An extended stretch of protein chain poses a mixed chemical problem: its backbone needs hydrogen-bond partners, its charged side chains need counter-charges, and its nonpolar ones need cover from water. The site here, on a DUF306 domain-containing protein from Mesorhizobium, offers two arginines, a methionine and several small residues in strands and an adjoining loop. The binder is a 92-residue minibinder. Every structure and every effect on binding described here comes from computation, not experiment.

Target: MFSILLVQAGSKNAEEASGVSLAGTEWRVLELDGKSADTNVTSTLVFDADGAVSGNGGCNAFRGDVDIEGTTMKFGRLASTMMACEDAKSVQEAVFHAALSQTAAYSVQDGNLMLVDAAGKTVARLGAV

Starting binder: GRILELRGTVEFKNGETTEVDVIFEKKGDELYVYMNMDGFTKEEKREAYDKLYEKAKKTFSKSSDEEFAEIVKDVFLELFDNIESIEFEILN

Folding the sequences together gives this model.
Amino acid sequence: MFSILLVQAGSKNAEEASGVSLAGTEWRVLELDGKSADTNVTSTLVFDADGAVSGNGGCNAFRGDVDIEGTTMKFGRLASTMMACEDAKSVQEAVFHAALSQTAAYSVQDGNLMLVDAAGKTVARLGAV
Amino acid sequence: GRILELRGTVEFKNGETTEVDVIFEKKGDELYVYMNMDGFTKEEKREAYDKLYEKAKKTFSKSSDEEFAEIVKDVFLELFDNIESIEFEILN
């Protein structure tokens, strides 16, 4: 019996995503903590090879490491440049880095990367670039 | 382009420790300095960033990884007299 696929928020293929490689993928922030990102601020996350990540927080470029096992995801220490920017970029950047630091798990659904904290709350939603 | 990734283990005179990350990347004519200095204030991070950027502009392309790591260590010791010791490991 084929049930029509019932899509749960943030988890359409999470059960089948165990061991999915994110290496070489680039993502753009669409929502942080349930609120839409500022349309004038671009925040990005790139999964490089071998557990490396990079991106732009909104104002400053960043680099660091991520530990991914199955659907668990934990960002390590991130290093950033120190350019001065207008308040809208700085505010979104701070919220984005807070979301990264809180991340404990992820799922990919319909071209969206969902970052989830230890309590199961989605802290960031990113679209594929 | 050239990248140098440094991780510093900092021991403060009060016995506390922290780690700092300092990464230098040269892409053509563009120089990027990335830092994580969680054990320091925002003002201290700004101070280190400005000094390290100026040092890197002048000497990064002309020094080995080991020579530049020593320059970075010297900058931290010059700026922060509450540091008892600091040692950098080259990660790349």

At the start, binder strand 3 runs along target residues 77 to 81, strand 2 faces the target's R63 and R77, and helix 1 covers its T81 and M82. All changes are to the binder, and each candidate is compared with the running best, initially the starting design.

The first candidate is Y34K/M35Q, in strand 3. Y34 lies across target A61, F62, R63, A79, S80 and T81, while M35 hydrogen-bonds backbone to backbone with target S80. The model says the pair greatly weakens the interface, and it is dropped. No reliable bound arrangement emerges. Lysine is probably a poor substitute for a broad ring, especially near an arginine, but the two changes cannot be separated.

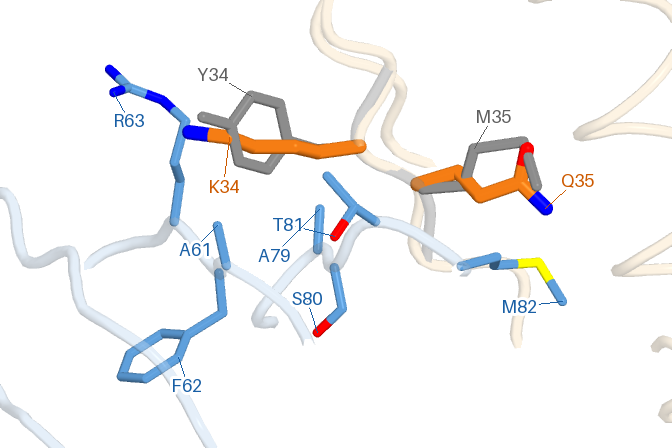
Y34K/M35Q laid onto the earlier pose by target A61–R63 and A79–M82, with old side chains gray, new ones orange and target residues blue. These views use one predicted model apiece and draw its polar contacts as dashes; only those that persist from model to model count as bonds in the text.

K45M alters a helix 1 lysine that rests against target M82. The predicted effect on binding is neutral, and K45 stays. Methionine makes the same contact, suggesting that the lysine's hydrocarbon stem already provides enough cover.

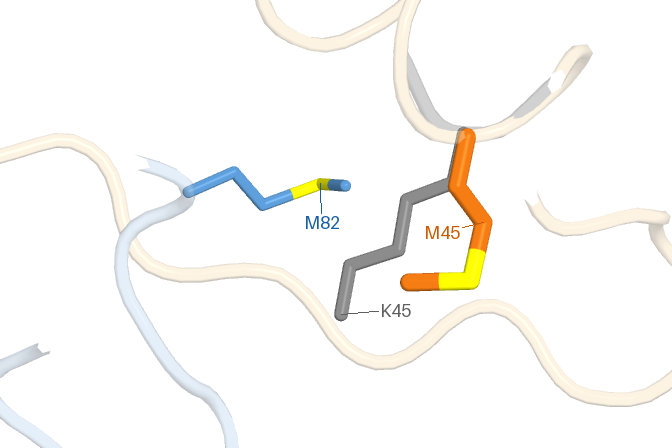
K45M beside target M82.

Y32S replaces a strand 3 tyrosine that only grazes target T81. Carrying it, the modelled complex appears about as stable as the running best, which is retained. Serine makes no lasting target contact, so the ring seems to contribute little.

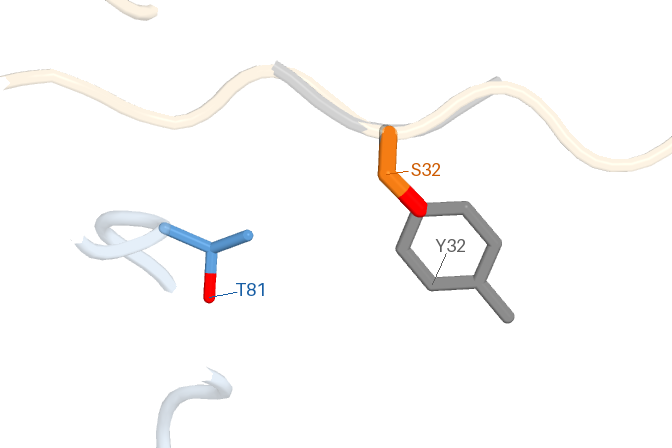
Y32S near target T81.

D38W changes a loop aspartate that forms a salt bridge with target R77. The computed effect is unfavorable for binding, and the change is discarded. Tryptophan hardly reaches R77, and the neighbors rearrange: binder R7 gains packing and E19 a salt bridge with that arginine, but the E19 backbone and N36 lose hydrogen bonds to it. Disruption of this network by a bulky ring may matter more than the missing charge.

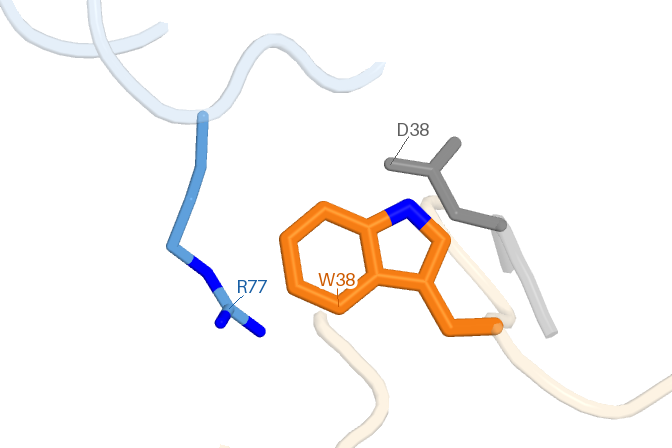
D38W near target R77.

E19A trims a strand 2 glutamate whose backbone hydrogen-bonds to target R77. The expected effect is that binding gets neither stronger nor weaker, and the change is not kept. Alanine preserves the backbone bond, so the acid appears dispensable.

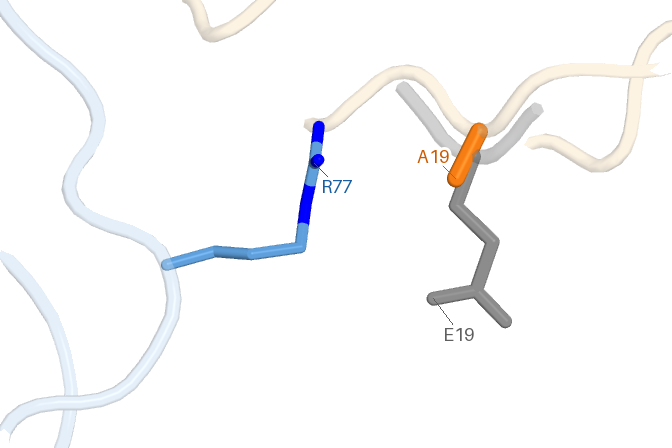
E19A beside target R77.

E19I/K45Q revisits that backbone partner of target R77, along with the lysine against target M82. In this variant, the binder's predicted hold on the target is stronger, and it becomes the running best. I19 keeps the backbone bond and adds packing on R77, Q45 still touches M82, and binder M35 now meets M82 as well. Isoleucine suits a strand and can cover the nonpolar stem of an arginine, a plausible source of the gain, although neither change is tested alone.

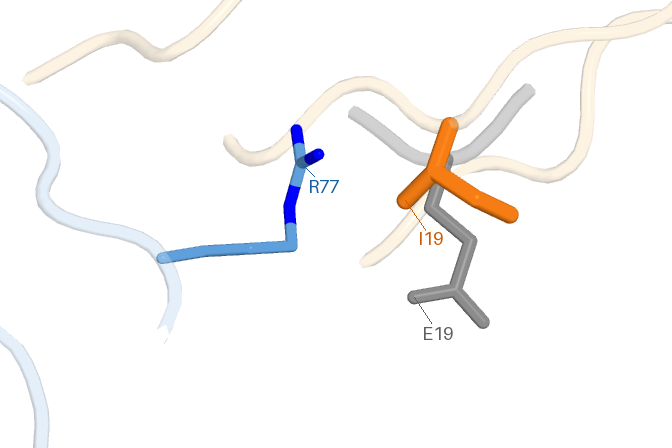
E19I beside target R77.

I3F enlarges a strand 1 residue that just brushes target R63. The model says it leaves the interface about as strong as before, so I3 stays. The ring does settle against R63, but this extra contact apparently adds little.

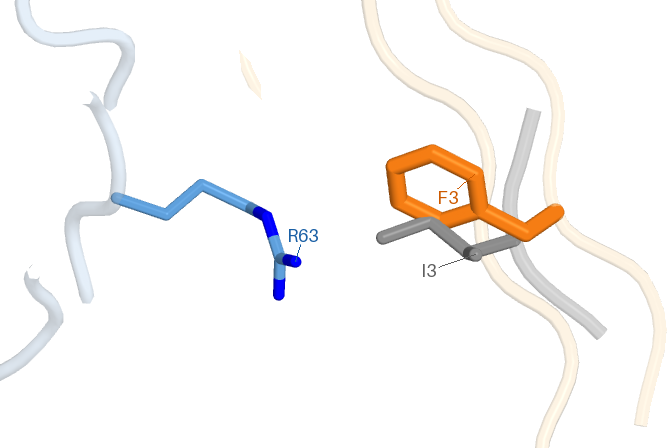
I3F beside target R63.

Next is E25D/R46W. In the running best, E25 of strand 2 forms a salt bridge with target R63, while R46 of helix 1 rests on target M82 and hydrogen-bonds to its backbone. The modelled effect on binding is detrimental, and both changes are dropped. D25 keeps the bridge and W46 still touches M82, but the hydrogen bond disappears, as does binder Q45's contact with M82. The large indole may crowd its neighbor, though the shorter acid could share responsibility.

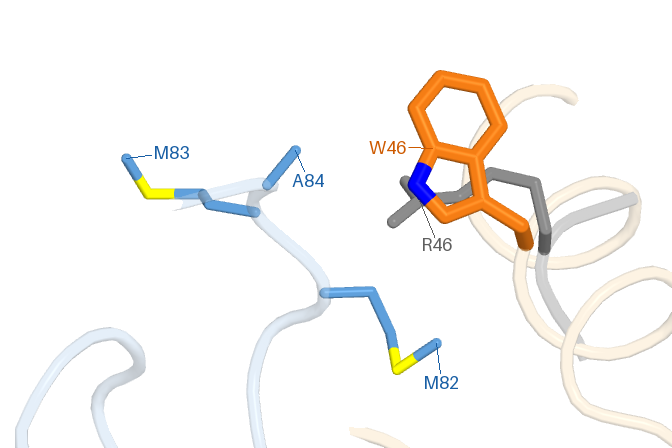
R46W beside target M82, M83 and A84.

E5N/D38E changes a strand 1 glutamate at the fringe of target R63 and the loop aspartate, which now only skims target R77. With these changes, the complex is predicted to be about as stable as the running best, and neither is adopted. N5 has no steady target partner, while the longer E38 forms a salt bridge with R77. Such an exposed ion pair may gain little over contact with water.

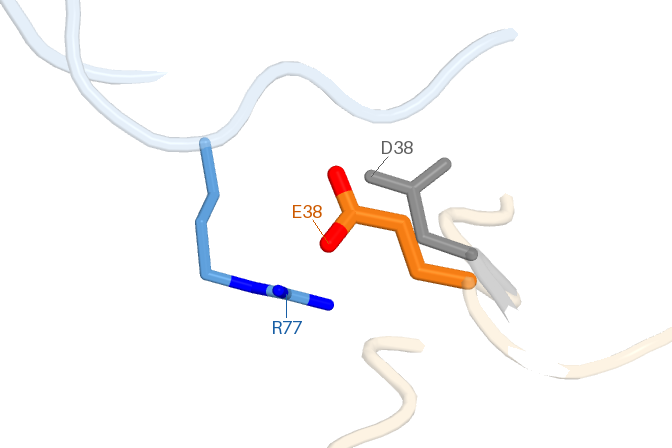
D38E beside target R77.

Y32N/D38E combines the same loop change with replacement of the tyrosine at the edge of target T81. The computed effect is neutral for binding, leaving the running best in place. N32 loses touch with the target and E38 again bridges to R77, while binder N36 loses a backbone bond to R77 and R46 its packing on target M82. These gains and losses may offset each other.

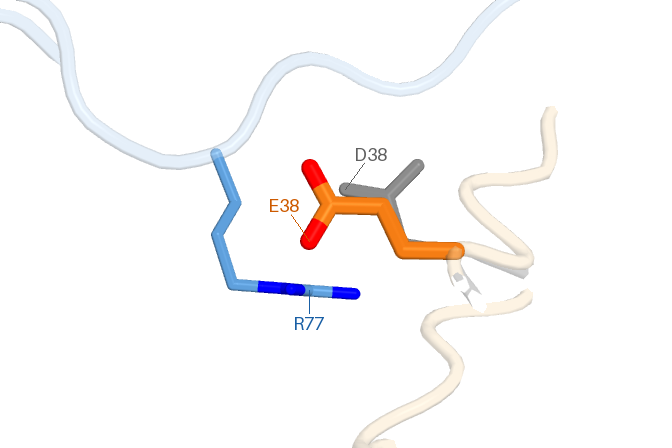
D38E, from the Y32N/D38E candidate, beside target R77.

R46Y replaces the arginine that covers target M82 and bonds to its backbone. Binding is expected to get neither stronger nor weaker, and R46 stays. Tyrosine keeps the packing without the hydrogen bond, so loss of that bond alone is unlikely to explain the E25D/R46W result.

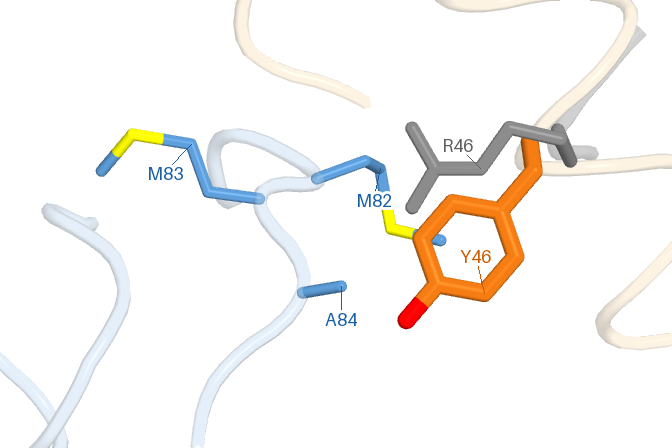
R46Y beside target M82, M83 and A84.

Y32F removes the hydroxyl from the ring bordering target T81. The binder's modelled hold is essentially unchanged, and the change is set aside. Phenylalanine makes the same glancing contact, consistent with a peripheral position.

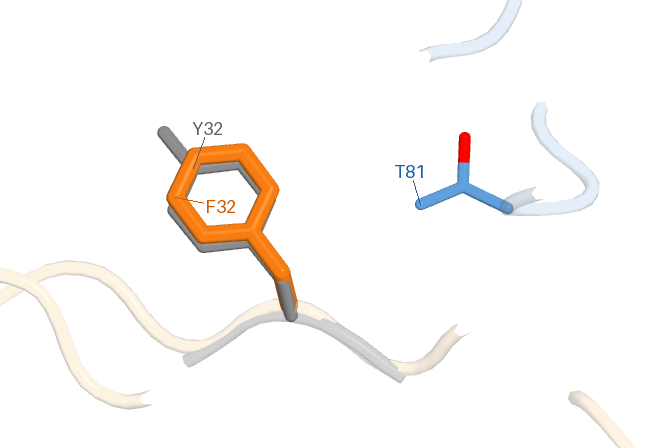
Y32F near target T81.

Y34H/M35R returns to the tyrosine spanning target A61–R63 and A79–T81, and to the methionine that pairs with target S80 and now touches M82. The model says this sharply weakens the interface, and the candidate is discarded. Again no trustworthy pose is found. A smaller, polar ring may cover the patch poorly, and arginine brings charge next to M82; either could be responsible.

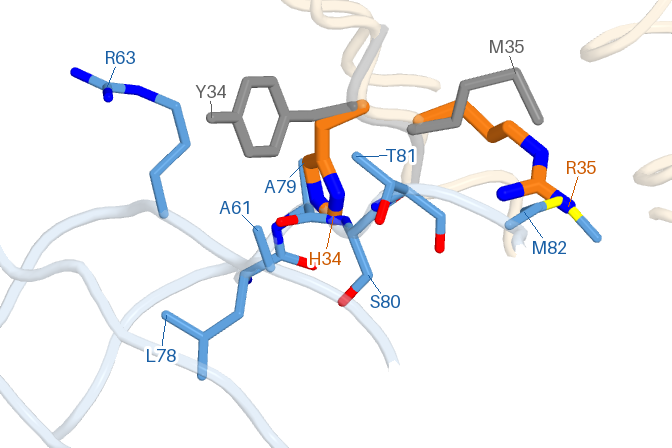
Y34H/M35R laid onto the earlier pose by target A61, R63 and L78–M82.

R7K/R46Q changes a strand 1 arginine close to the like charge of target R77, and the helix arginine on target M82. The predicted effect on binding is neutral, so both arginines remain. K7 makes no persistent contact, and Q46 keeps the bond to the M82 backbone but not the packing. Binder M35 also loses M82, and N36 its backbone bond to R77. Reduced repulsion might balance these losses.

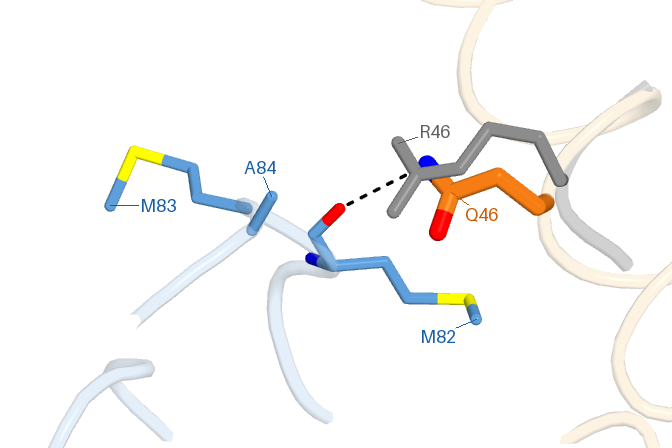
R46Q beside target M82, M83 and A84.

M35V shortens the strand 3 residue that pairs with the backbone of target S80 and leans on target M82. Carrying it, the computed complex appears more stable than the running best, and it is carried forward alongside E19I/K45Q. Valine makes the same contacts, so these do not explain the gain. Its branched, less flexible side chain favors strand geometry and may steady the backbone pairing.

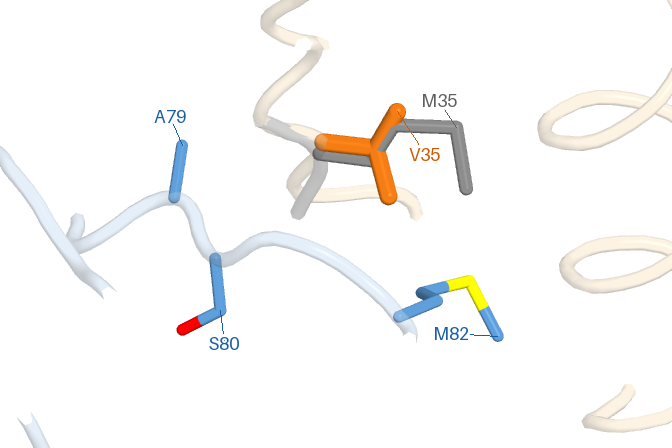
M35V beside target A79, S80 and M82.

Y49W enlarges the helix 1 ring covering target T81 and M82. The modelled effect is neutral for binding, and Y49 stays. Tryptophan extends to target M83 and binder D38 regains its salt bridge with target R77, but Q45 loses M82. The larger ring seems to redistribute contact without improving it.

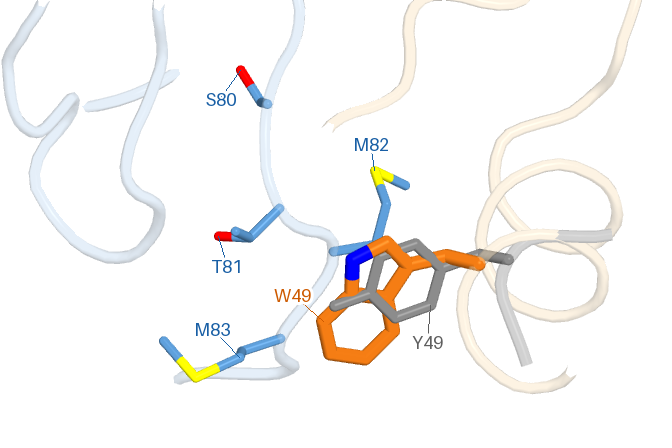
Y49W beside target S80, T81, M82 and M83.

Y32Q/N82K changes the tyrosine skirting target T81 and the binder's own N82, a loop residue with no steady target contact. Predicted binding gets neither stronger nor weaker, and the pair is not kept. Q32 still only grazes T81 and K82 finds no partner, as fits positions outside the core of the interface.

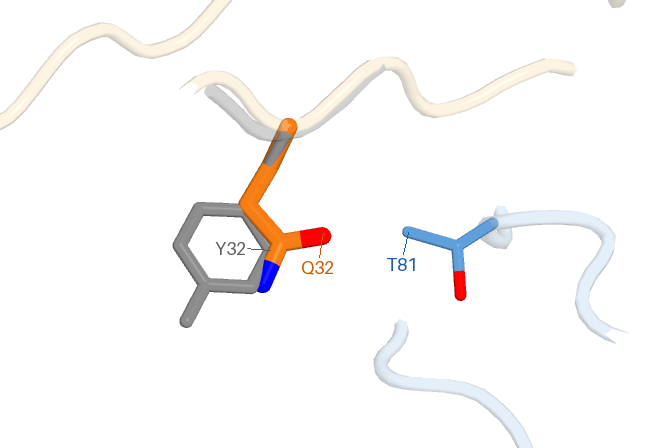
Y32Q near target T81.

The best design overall carries E19I/M35V/K45Q. It is predicted to bind far better than the starting design, with a confidently modelled interface.

Final binder: GRILELRGTVEFKNGETTIVDVIFEKKGDELYVYVNMDGFTKEEQREAYDKLYEKAKKTFSKSSDEEFAEIVKDVFLELFDNIESIEFEILN

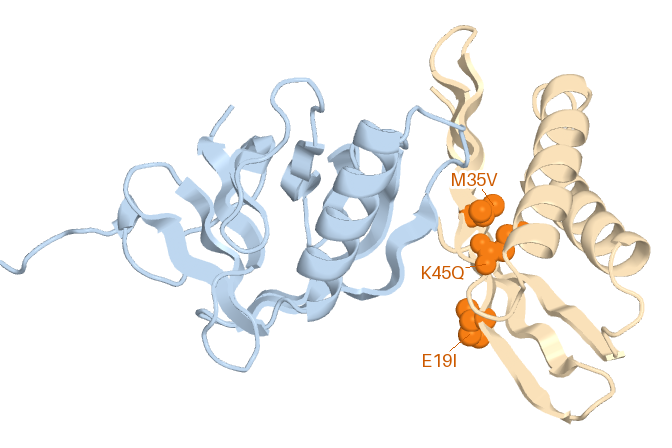
The final complex, with the target pale blue, the binder pale orange and side chains that differ from the start as orange spheres.

For this target, the predictions favor a binder built around strand 3: a broad aromatic, Y34, over the target's A61–R63 and A79–T81, a compact nonpolar V35 paired with target S80, and N36 hydrogen-bonding to target R77 and L78. Strand 2 serves the target's arginines with both nonpolar cover and counter-charge, I19 and D21 for R77, and I23 and E25 for R63. Of these, I19 is supported only together with Q45, and D21, I23 and N36 are never varied. Helix 1 covers target M82 through positions 45, 46 and 49, accepting several long or aromatic side chains.

The predictions argue against replacing positions 34 and 35 together with polar or positive residues, against tryptophan at 38, and against E25D combined with R46W. They show little reward for extra peripheral contact at binder positions 3, 38 or 49, and little preference at 32.